User: An arginine sits on a loop of my target, a bacterial helix-turn-helix transcriptional regulator, within the site an antibody Fv is modeled to cover.

Target: MNRIRDLREDRDLRQIDVSKGTGIDQKTLSNYETGKTNPDSYSIIKLAEFFQVSTDYLLGYSTISIKNHQNVINRLERIEQELSEIKKAIQNS

Starting Fv: VH: QVQLVQSGAEVKKPGSSVKVSCKASGYTFFRYFISWVRQAPGQGLEYLGIIFPGNGVANYNEKFKGRVTITADKSTSTAYMELSSLRSEDTAVYYCARVPYGARGPNTGMDVWGQGTMVTVSS VL: DVVMTQSPLSLPVTLGQPASISCRSSQSLLNSDGDTWLYWFQQRPGQSPRRLIYKASNRASGVPDRFSGSGSGTDFTLKISRVEAEDVGVYYCMQSNQWPLTFGQGTKLEIK

Folding the sequences together gives this model.
Amino acid sequence: MNRIRDLREDRDLRQIDVSKGTGIDQKTLSNYETGKTNPDSYSIIKLAEFFQVSTDYLLGYSTISIKNHQNVINRLERIEQELSEIKKAIQNS
Amino acid sequence: QVQLVQSGAEVKKPGSSVKVSCKASGYTFFRYFISWVRQAPGQGLEYLGIIFPGNGVANYNEKFKGRVTITADKSTSTAYMELSSLRSEDTAVYYCARVPYGARGPNTGMDVWGQGTMVTVSS
Amino acid sequence: DVVMTQSPLSLPVTLGQPASISCRSSQSLLNSDGDTWLYWFQQRPGQSPRRLIYKASNRASGVPDRFSGSGSGTDFTLKISRVEAEDVGVYYCMQSNQWPLTFGQGTKLEIK
């Protein structure tokens, strides 16, 4: 079972908000959320990009939580900050 | 602090096109929608469309269908609005505005606005 | 499209007095989620619009408490309890309940 409804509701989004962020019309999105139809590969990619999760997580095939993803993002942001500080030090030397 | 800085004023001839830029800073650009709104001199606000920069998906007010193109460049944190086949009626200030996404989503409206870009269409 | 109608279009007010601006929508702005998707914006002379109220009655961060929004369904009101000189400008209602987003015509608030 896909996580589309869970991801949308966790973010306090309406179906129309996801529709405008993915290009998937609202009726089609509703059918994906209820399981009446399955999203195609194009829709899976757009939804995963919109929600900032892997396609496997979106489809319920991954056990990697959003928490683990956020930890990686936090580490990347730390590294980016350190790189920026190094660049400033080089430019000012 | 969240900031949207737009490109400078433009003077254009009828039939040409204009491309206005909107550079974002102070937040994660690809996680928030950007809307475009215009205001003719002495008149009210008119909605043009919206883009989600995270995936490049744009939606347009049908009134402008075929003439407006909205894009985003994640690498420069910049959104663009291009209006083609310009007419004198397109003379207006063009604004970009951020629509929040997250726990409160885009449902809180346009929370940060650019300074506006005057586009004048005259022969 | 949802038509948003404001009244009055021009509102001269004495400093220190209350002001009230009306906005009516051609369709209900109450969503099935229980929220009302109505917003108020202020545009001071020569400036970009600024968000005042979201979801009909919620004051945005940094907006003075003399501003309040109320109403439901199709009829909405923005009130300023005590008008100050800095409140001069044009006020717009906007709806996001249905695509495309639409604005009212604006109400110009002036000090008389």

How do they meet?

Model: The structures here are computed rather than measured, so read every effect on binding as a prediction. Numbering is sequential along each chain; binder residues carry VH or VL, and the rest are the target's.

That arginine, Arg14, rests against VL Trp37 and hydrogen-bonds to the backbone of VL Ser96. Nearby, Lys20 touches VL Trp99, VH Phe33 and VH Asn59, while Phe50 meets the rings of VH Phe33, VH Phe52 and VH Tyr101. Each candidate is built on and compared with the template, the best design so far.

User: What happens with VL D33Y and VL S96R together?

Model: This candidate underperforms in silico. In the template, VL Asp33 grazes target Arg14 and VL Ser96 bonds to it. The candidate has no reliable pose, so its contacts are unknown. An arginine beside Arg14 may be repelled, but neither mutation is tested alone.

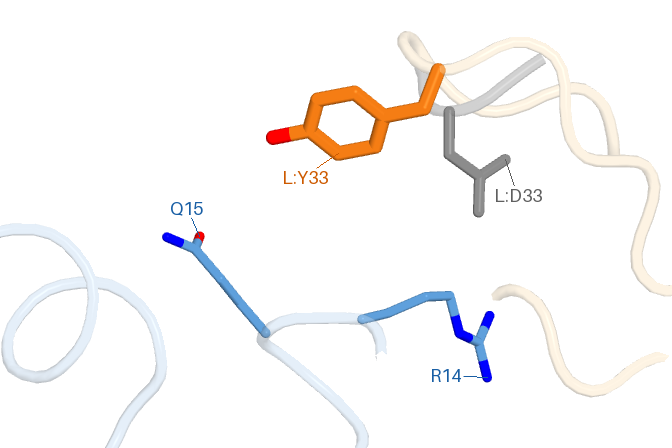
VL D33Y near target Arg14 and Gln15, with the old side chain gray, the new one orange and target residues blue. Here and below, any dashes link polar atoms that lie close in one sampled model; only those that persist from model to model count as bonds in the text.

User: And VH N59D with VH R104L?

Model: The pair is predicted to diminish binding. VH Asn59 lies against target Lys20 and hydrogen-bonds to its backbone, whereas VH Arg104 has no stable contact in this template. Aspartate may forfeit that bond, though no dependable pose confirms it and the leucine could also matter.

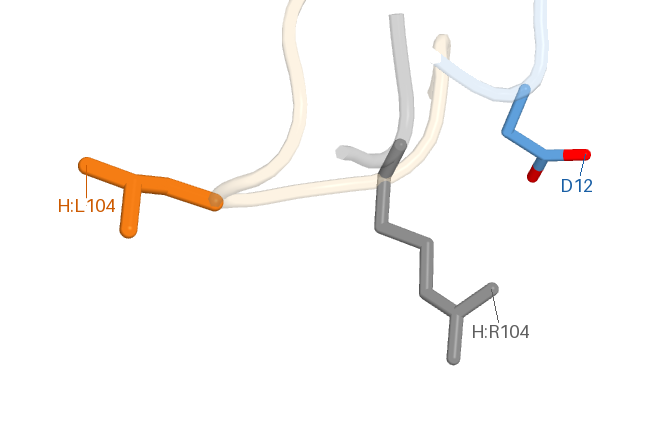
VH R104L shown with target Asp12.

User: How about VH R31Y plus VH N59T?

Model: Predicted binding falls. VH Arg31 has no consistent partner here, while threonine shortens the side chain that reaches the backbone of target Lys20. The candidate cannot be placed with confidence, so lost reach is only a possible cause.

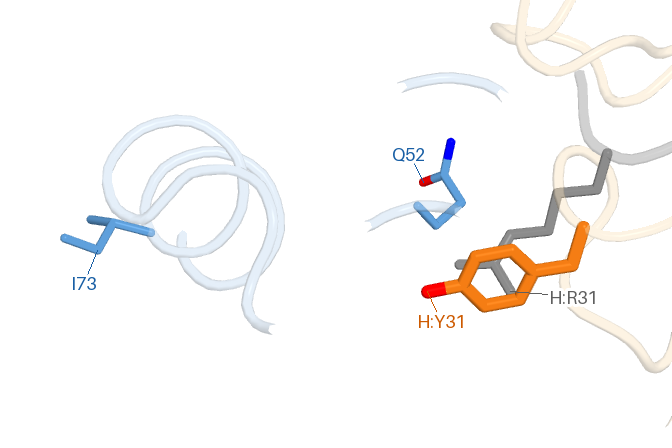
VH R31Y shown with target Gln52 and Ile73.

User: What does VH P106R do alone?

Model: It underperforms the template in silico. VH Pro106 makes no lasting contact and the arginine's placement is uncertain, so contacts don't explain this. Proline restricts the backbone and may help shape CDR-H3.

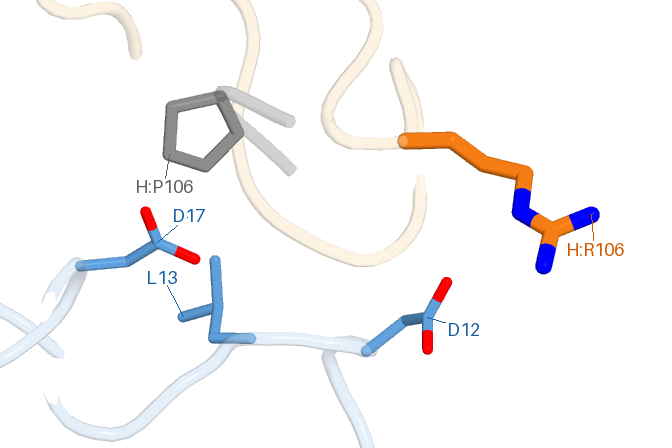
VH P106R with target Asp12, Leu13 and Asp17.

User: Suppose VH R31K is combined with VH F33V?

Model: That is expected to diminish binding, and no trustworthy pose emerges. Lysine keeps the charge at a position with no settled contact, but valine removes a ring lying across target Lys20, Gly21 and Phe50. Losing that cover is a plausible cost, although the mutations aren't separated.

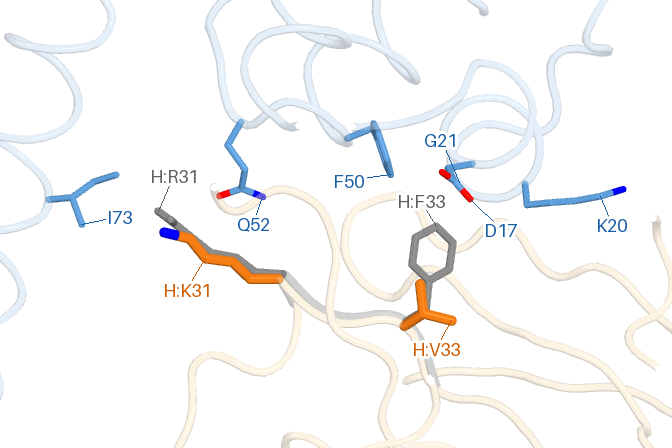
VH F33V and VH R31K with target Lys20, Gly21, Phe50 and Gln52.

User: What about VH N59W and VH G102E?

Model: In silico, the combination underperforms. Bulky tryptophan replaces the amide bonded to the backbone of target Lys20, and glutamate replaces a glycine that skims Arg11. With the new contacts unresolved, either could be responsible.

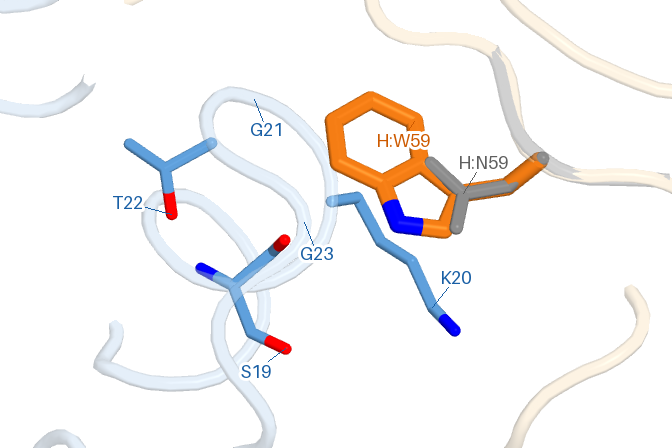
VH N59W with target Ser19 through Gly23.

User: And VH G102D by itself?

Model: The prediction is diminished binding, so the starting Fv remains the template. VH Gly102 only brushes target Arg11, and the aspartate candidate has no clear pose. An acid may be unwelcome near target Asp12, which would also fit the glutamate result.

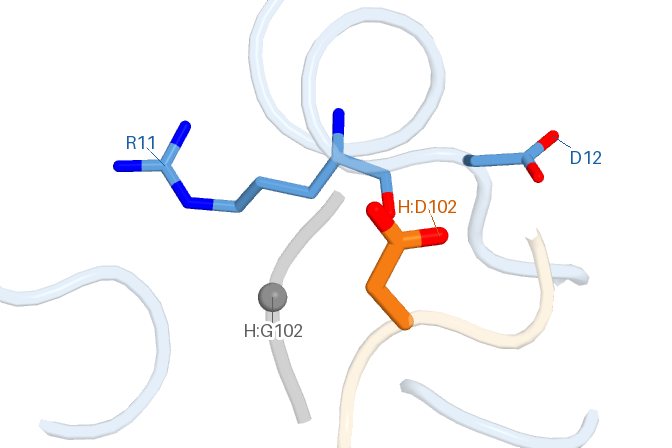
VH G102D with target Arg11 and Asp12.

User: How does VL S96D fare?

Model: It far outperforms the template in silico and takes its place. Serine offers target Arg14 only a backbone hydrogen bond. Aspartate keeps that bond and adds salt bridges to both Arg14 and Lys20. Pairing one CDR-L3 carboxylate with two positive groups apparently outweighs the nearby negative charge of target Asp17. Elsewhere, VH Asn55 gains a bond to the backbone of Lys46, while VH Asn59 stops resting on Lys20.

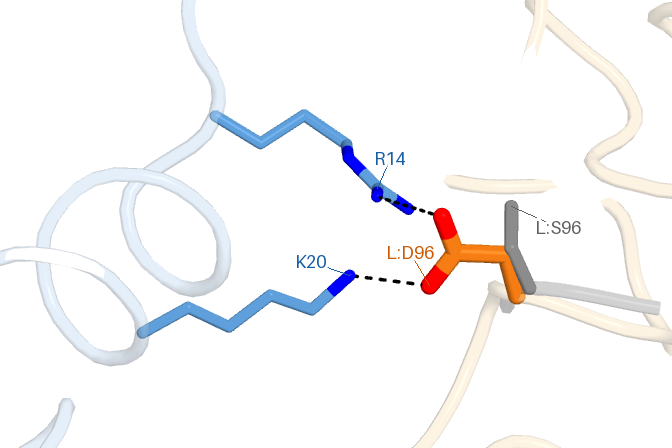
VL S96D with target Arg14 and Lys20.

User: What if that position takes tryptophan, VL D96W?

Model: Binding is predicted to diminish sharply. Tryptophan cannot form the aspartate's salt bridges to target Arg14 and Lys20, and the model finds no convincing pose. A large neutral ring seems poorly suited to this charged spot.

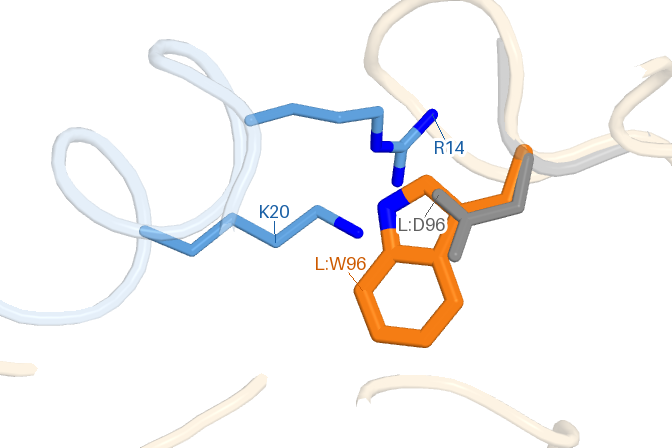
VL D96W with target Arg14 and Lys20.

User: What comes of VL W37E?

Model: The candidate underperforms in silico. Like the tryptophan, this CDR-L1 glutamate lies against target Arg14, and it adds a salt bridge. However, the pose shifts, and VH Asn55 loses its hydrogen bonds with Lys46 and its contact with Glu49. The ring may help orient the Fv, so a local charge pair can come at a cost elsewhere.

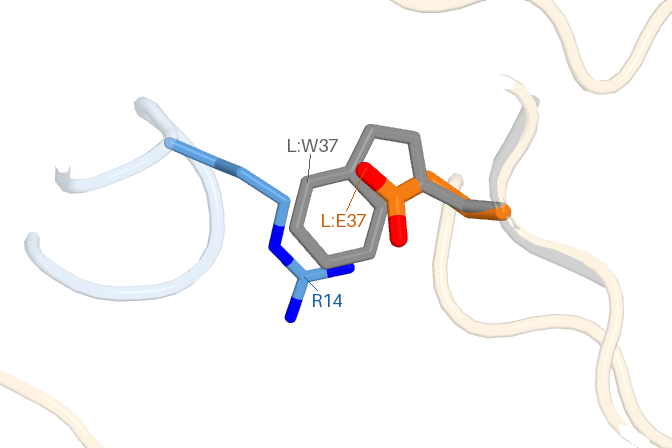
VL W37E with target Arg14.

User: And VH F33W together with VH T108N?

Model: They underperform by a wide margin in silico. Tryptophan keeps the phenylalanine's contacts with target Gly21 and Phe50 but trades Lys20 for Asp17, and VH Phe52 now touches Gly21. VH position 108 has no regular partner before or after. The larger ring may fit less well, though an indirect effect of the asparagine remains possible.

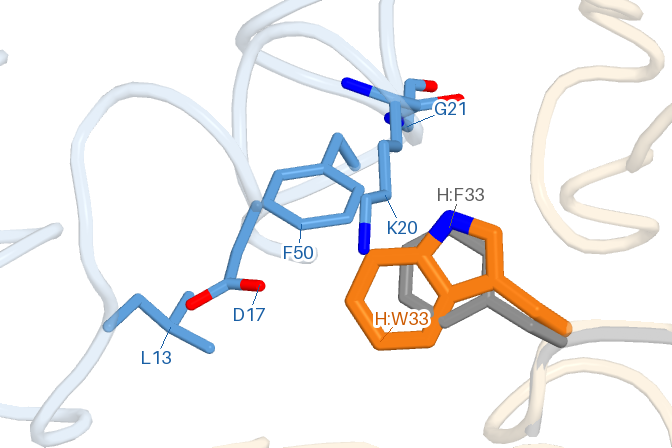
VH F33W with target Leu13, Asp17, Lys20, Gly21 and Phe50.

User: What is the effect of VH F30T with VL N31D?

Model: The pair is predicted to boost binding, and both mutations enter the template. The contacts don't show why. VH Phe30 leans on target Gln52, which threonine hardly reaches, and VL position 31 just grazes Arg14 either way. Extra negative charge near Arg14 might help, but neither mutation can be credited alone.

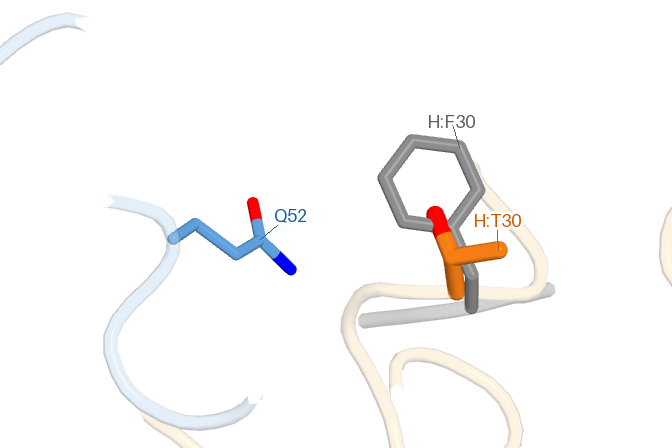
VH F30T with target Gln52.

User: How about VH G102H?

Model: This candidate outperforms in silico and becomes the template. Glycine scarcely meets target Arg11 and Asp12. Histidine hydrogen-bonds to the Arg11 backbone and to Glu77, and nestles against Arg11, Asn74, Glu77 and Arg78. VH Arg31 also gains a salt bridge to Glu77, and VH Pro100 reaches Gln81. A polar ring seems able to span two target helices here, where an acid would face Asp12 and Glu77.

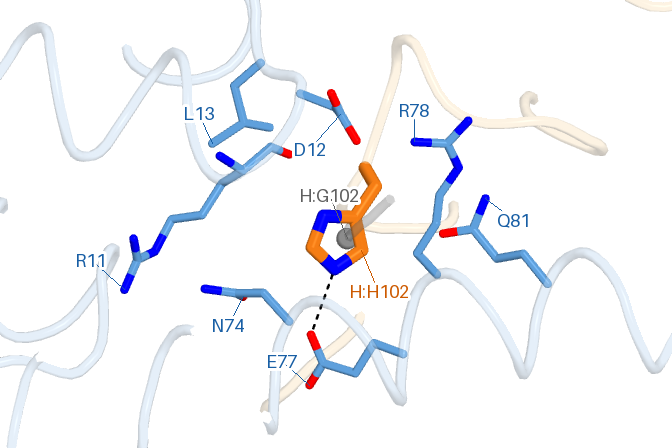
VH G102H with target Arg11, Asp12, Asn74, Glu77 and Arg78.

User: What happens with VH R31N and VH R104N?

Model: Modeled binding is greatly diminished. VH Asn31 keeps the hydrogen bond to target Gln52 but lacks the arginine's packing and its salt bridge to Glu77. In this template VH Arg104 lies along Asp12 and Arg14, bonding backbone to backbone with Asp12, and asparagine holds none of that. VH His102 also loses its bond to Arg11. Both arginines may contribute, in unknown shares.

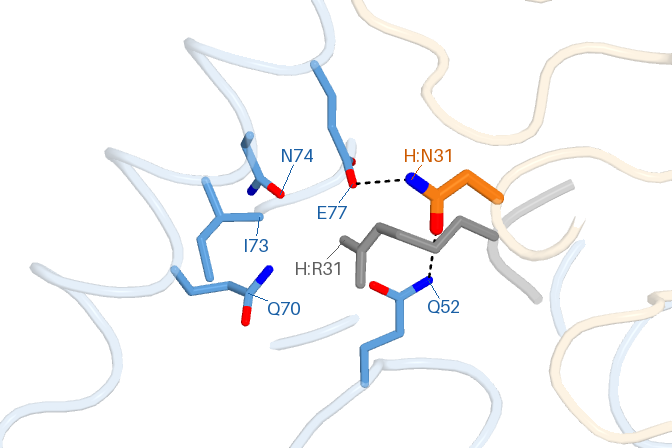
VH R31N with target Gln52, Gln70, Ile73, Asn74 and Glu77.

User: And VL D96E?

Model: It underperforms heavily in silico. Glutamate retains the backbone bond to target Arg14 and the salt bridge to Lys20, and still sits near Asp17, but the salt bridge to Arg14 disappears. CDR-H3 also loses contacts with Asn74 and Gln81. Charge alone appears insufficient: one extra methylene probably puts the carboxylate out of position to serve both partners.

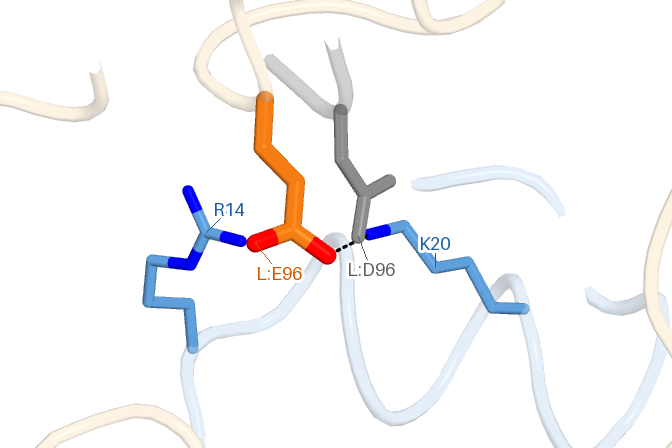
VL D96E with target Arg14 and Lys20.

User: What does VH Y101A do?

Model: It is predicted to diminish binding severely. The tyrosine lies against target Arg11, Leu13 and Phe50 and hydrogen-bonds to the Phe50 backbone, while alanine makes only glancing contact with Leu13 and Phe50. The salt bridge from VH Arg31 to Glu77 is among other losses, suggesting that this CDR-H3 ring also steadies the surrounding interface.

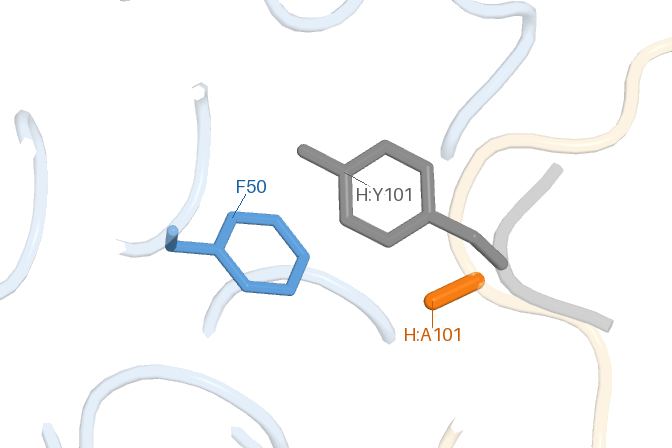
VH Y101A with target Phe50.

User: How does VL L101Y compare?

Model: It roughly matches the template in silico, so leucine stays. Leucine brushes target Lys20, whereas tyrosine settles on Ile16. VH Asn59 gains contact with Lys20 and VH Asn107 with Glu85, and VL Asp96 is no longer close to Asp17. In exchange, VL Asp96 loses its Lys20 salt bridge and VH Asn59 its bond to Ser19. The gains and losses seem to cancel.

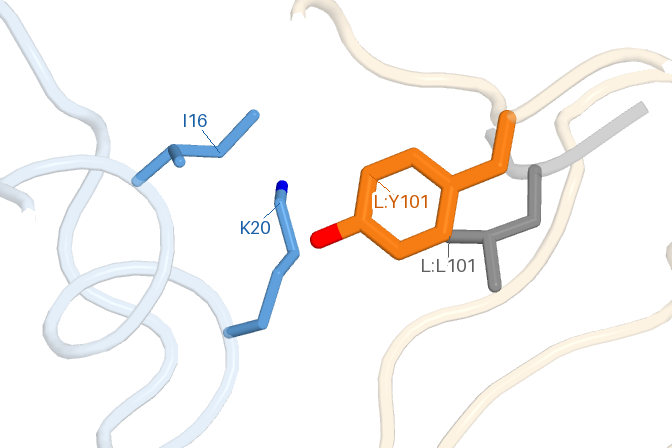
VL L101Y with target Ile16 and Lys20.

User: What about VH R104S?

Model: Serine underperforms arginine in silico and is not kept. It still touches target Asp12 but loses the backbone bond there and the contact with Arg14. Other VH contacts with Gln52, Asn74 and Gln81 go too, so the long side chain may help seat CDR-H3.

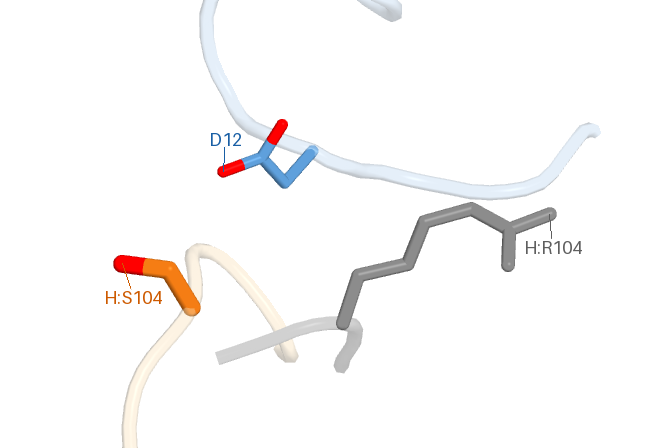
VH R104S with target Asp12.

User: Which design comes out best overall?

Model: The one carrying VH F30T, VH G102H, VL N31D and VL S96D. It far outperforms the starting Fv in silico, with a confidently predicted interface.

Its sequence: VH: QVQLVQSGAEVKKPGSSVKVSCKASGYTFTRYFISWVRQAPGQGLEYLGIIFPGNGVANYNEKFKGRVTITADKSTSTAYMELSSLRSEDTAVYYCARVPYHARGPNTGMDVWGQGTMVTVSS VL: DVVMTQSPLSLPVTLGQPASISCRSSQSLLDSDGDTWLYWFQQRPGQSPRRLIYKASNRASGVPDRFSGSGSGTDFTLKISRVEAEDVGVYYCMQDNQWPLTFGQGTKLEIK

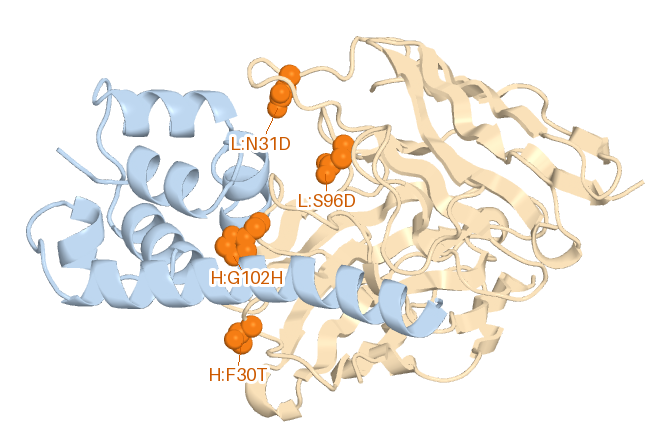
The whole final complex, target pale blue and binder pale orange, with side chains that differ from the start as orange spheres.

User: So what does this target want from a binder?

Model: The predictions favor a short acid, VL Asp96, bridging target Arg14 and Lys20, with VL Trp37 and VL Trp99 resting against those side chains. Around target Phe50 they favor aromatic rings: VH Phe33, VH Phe52 and VH Tyr101. The small amides VH Asn55 and VH Asn59 supply hydrogen bonds to the target's backbone.

They also favor a polar ring, VH His102, between target Arg11 and Glu77, and long arginines nearby, with VH Arg31 pairing with Glu77 and VH Arg104 lying along Asp12 and Arg14.

Single mutations argue against tryptophan or glutamate at VL 96, glutamate at VL 37, aspartate at VH 102, arginine at VH 106, and trimming VH Tyr101 or VH Arg104. Replacing VH Phe33 or VH Asn59 also looks unfavorable, though that evidence comes only from paired mutations. Throughout, weigh each new modeled contact against what the rest of the interface gives up.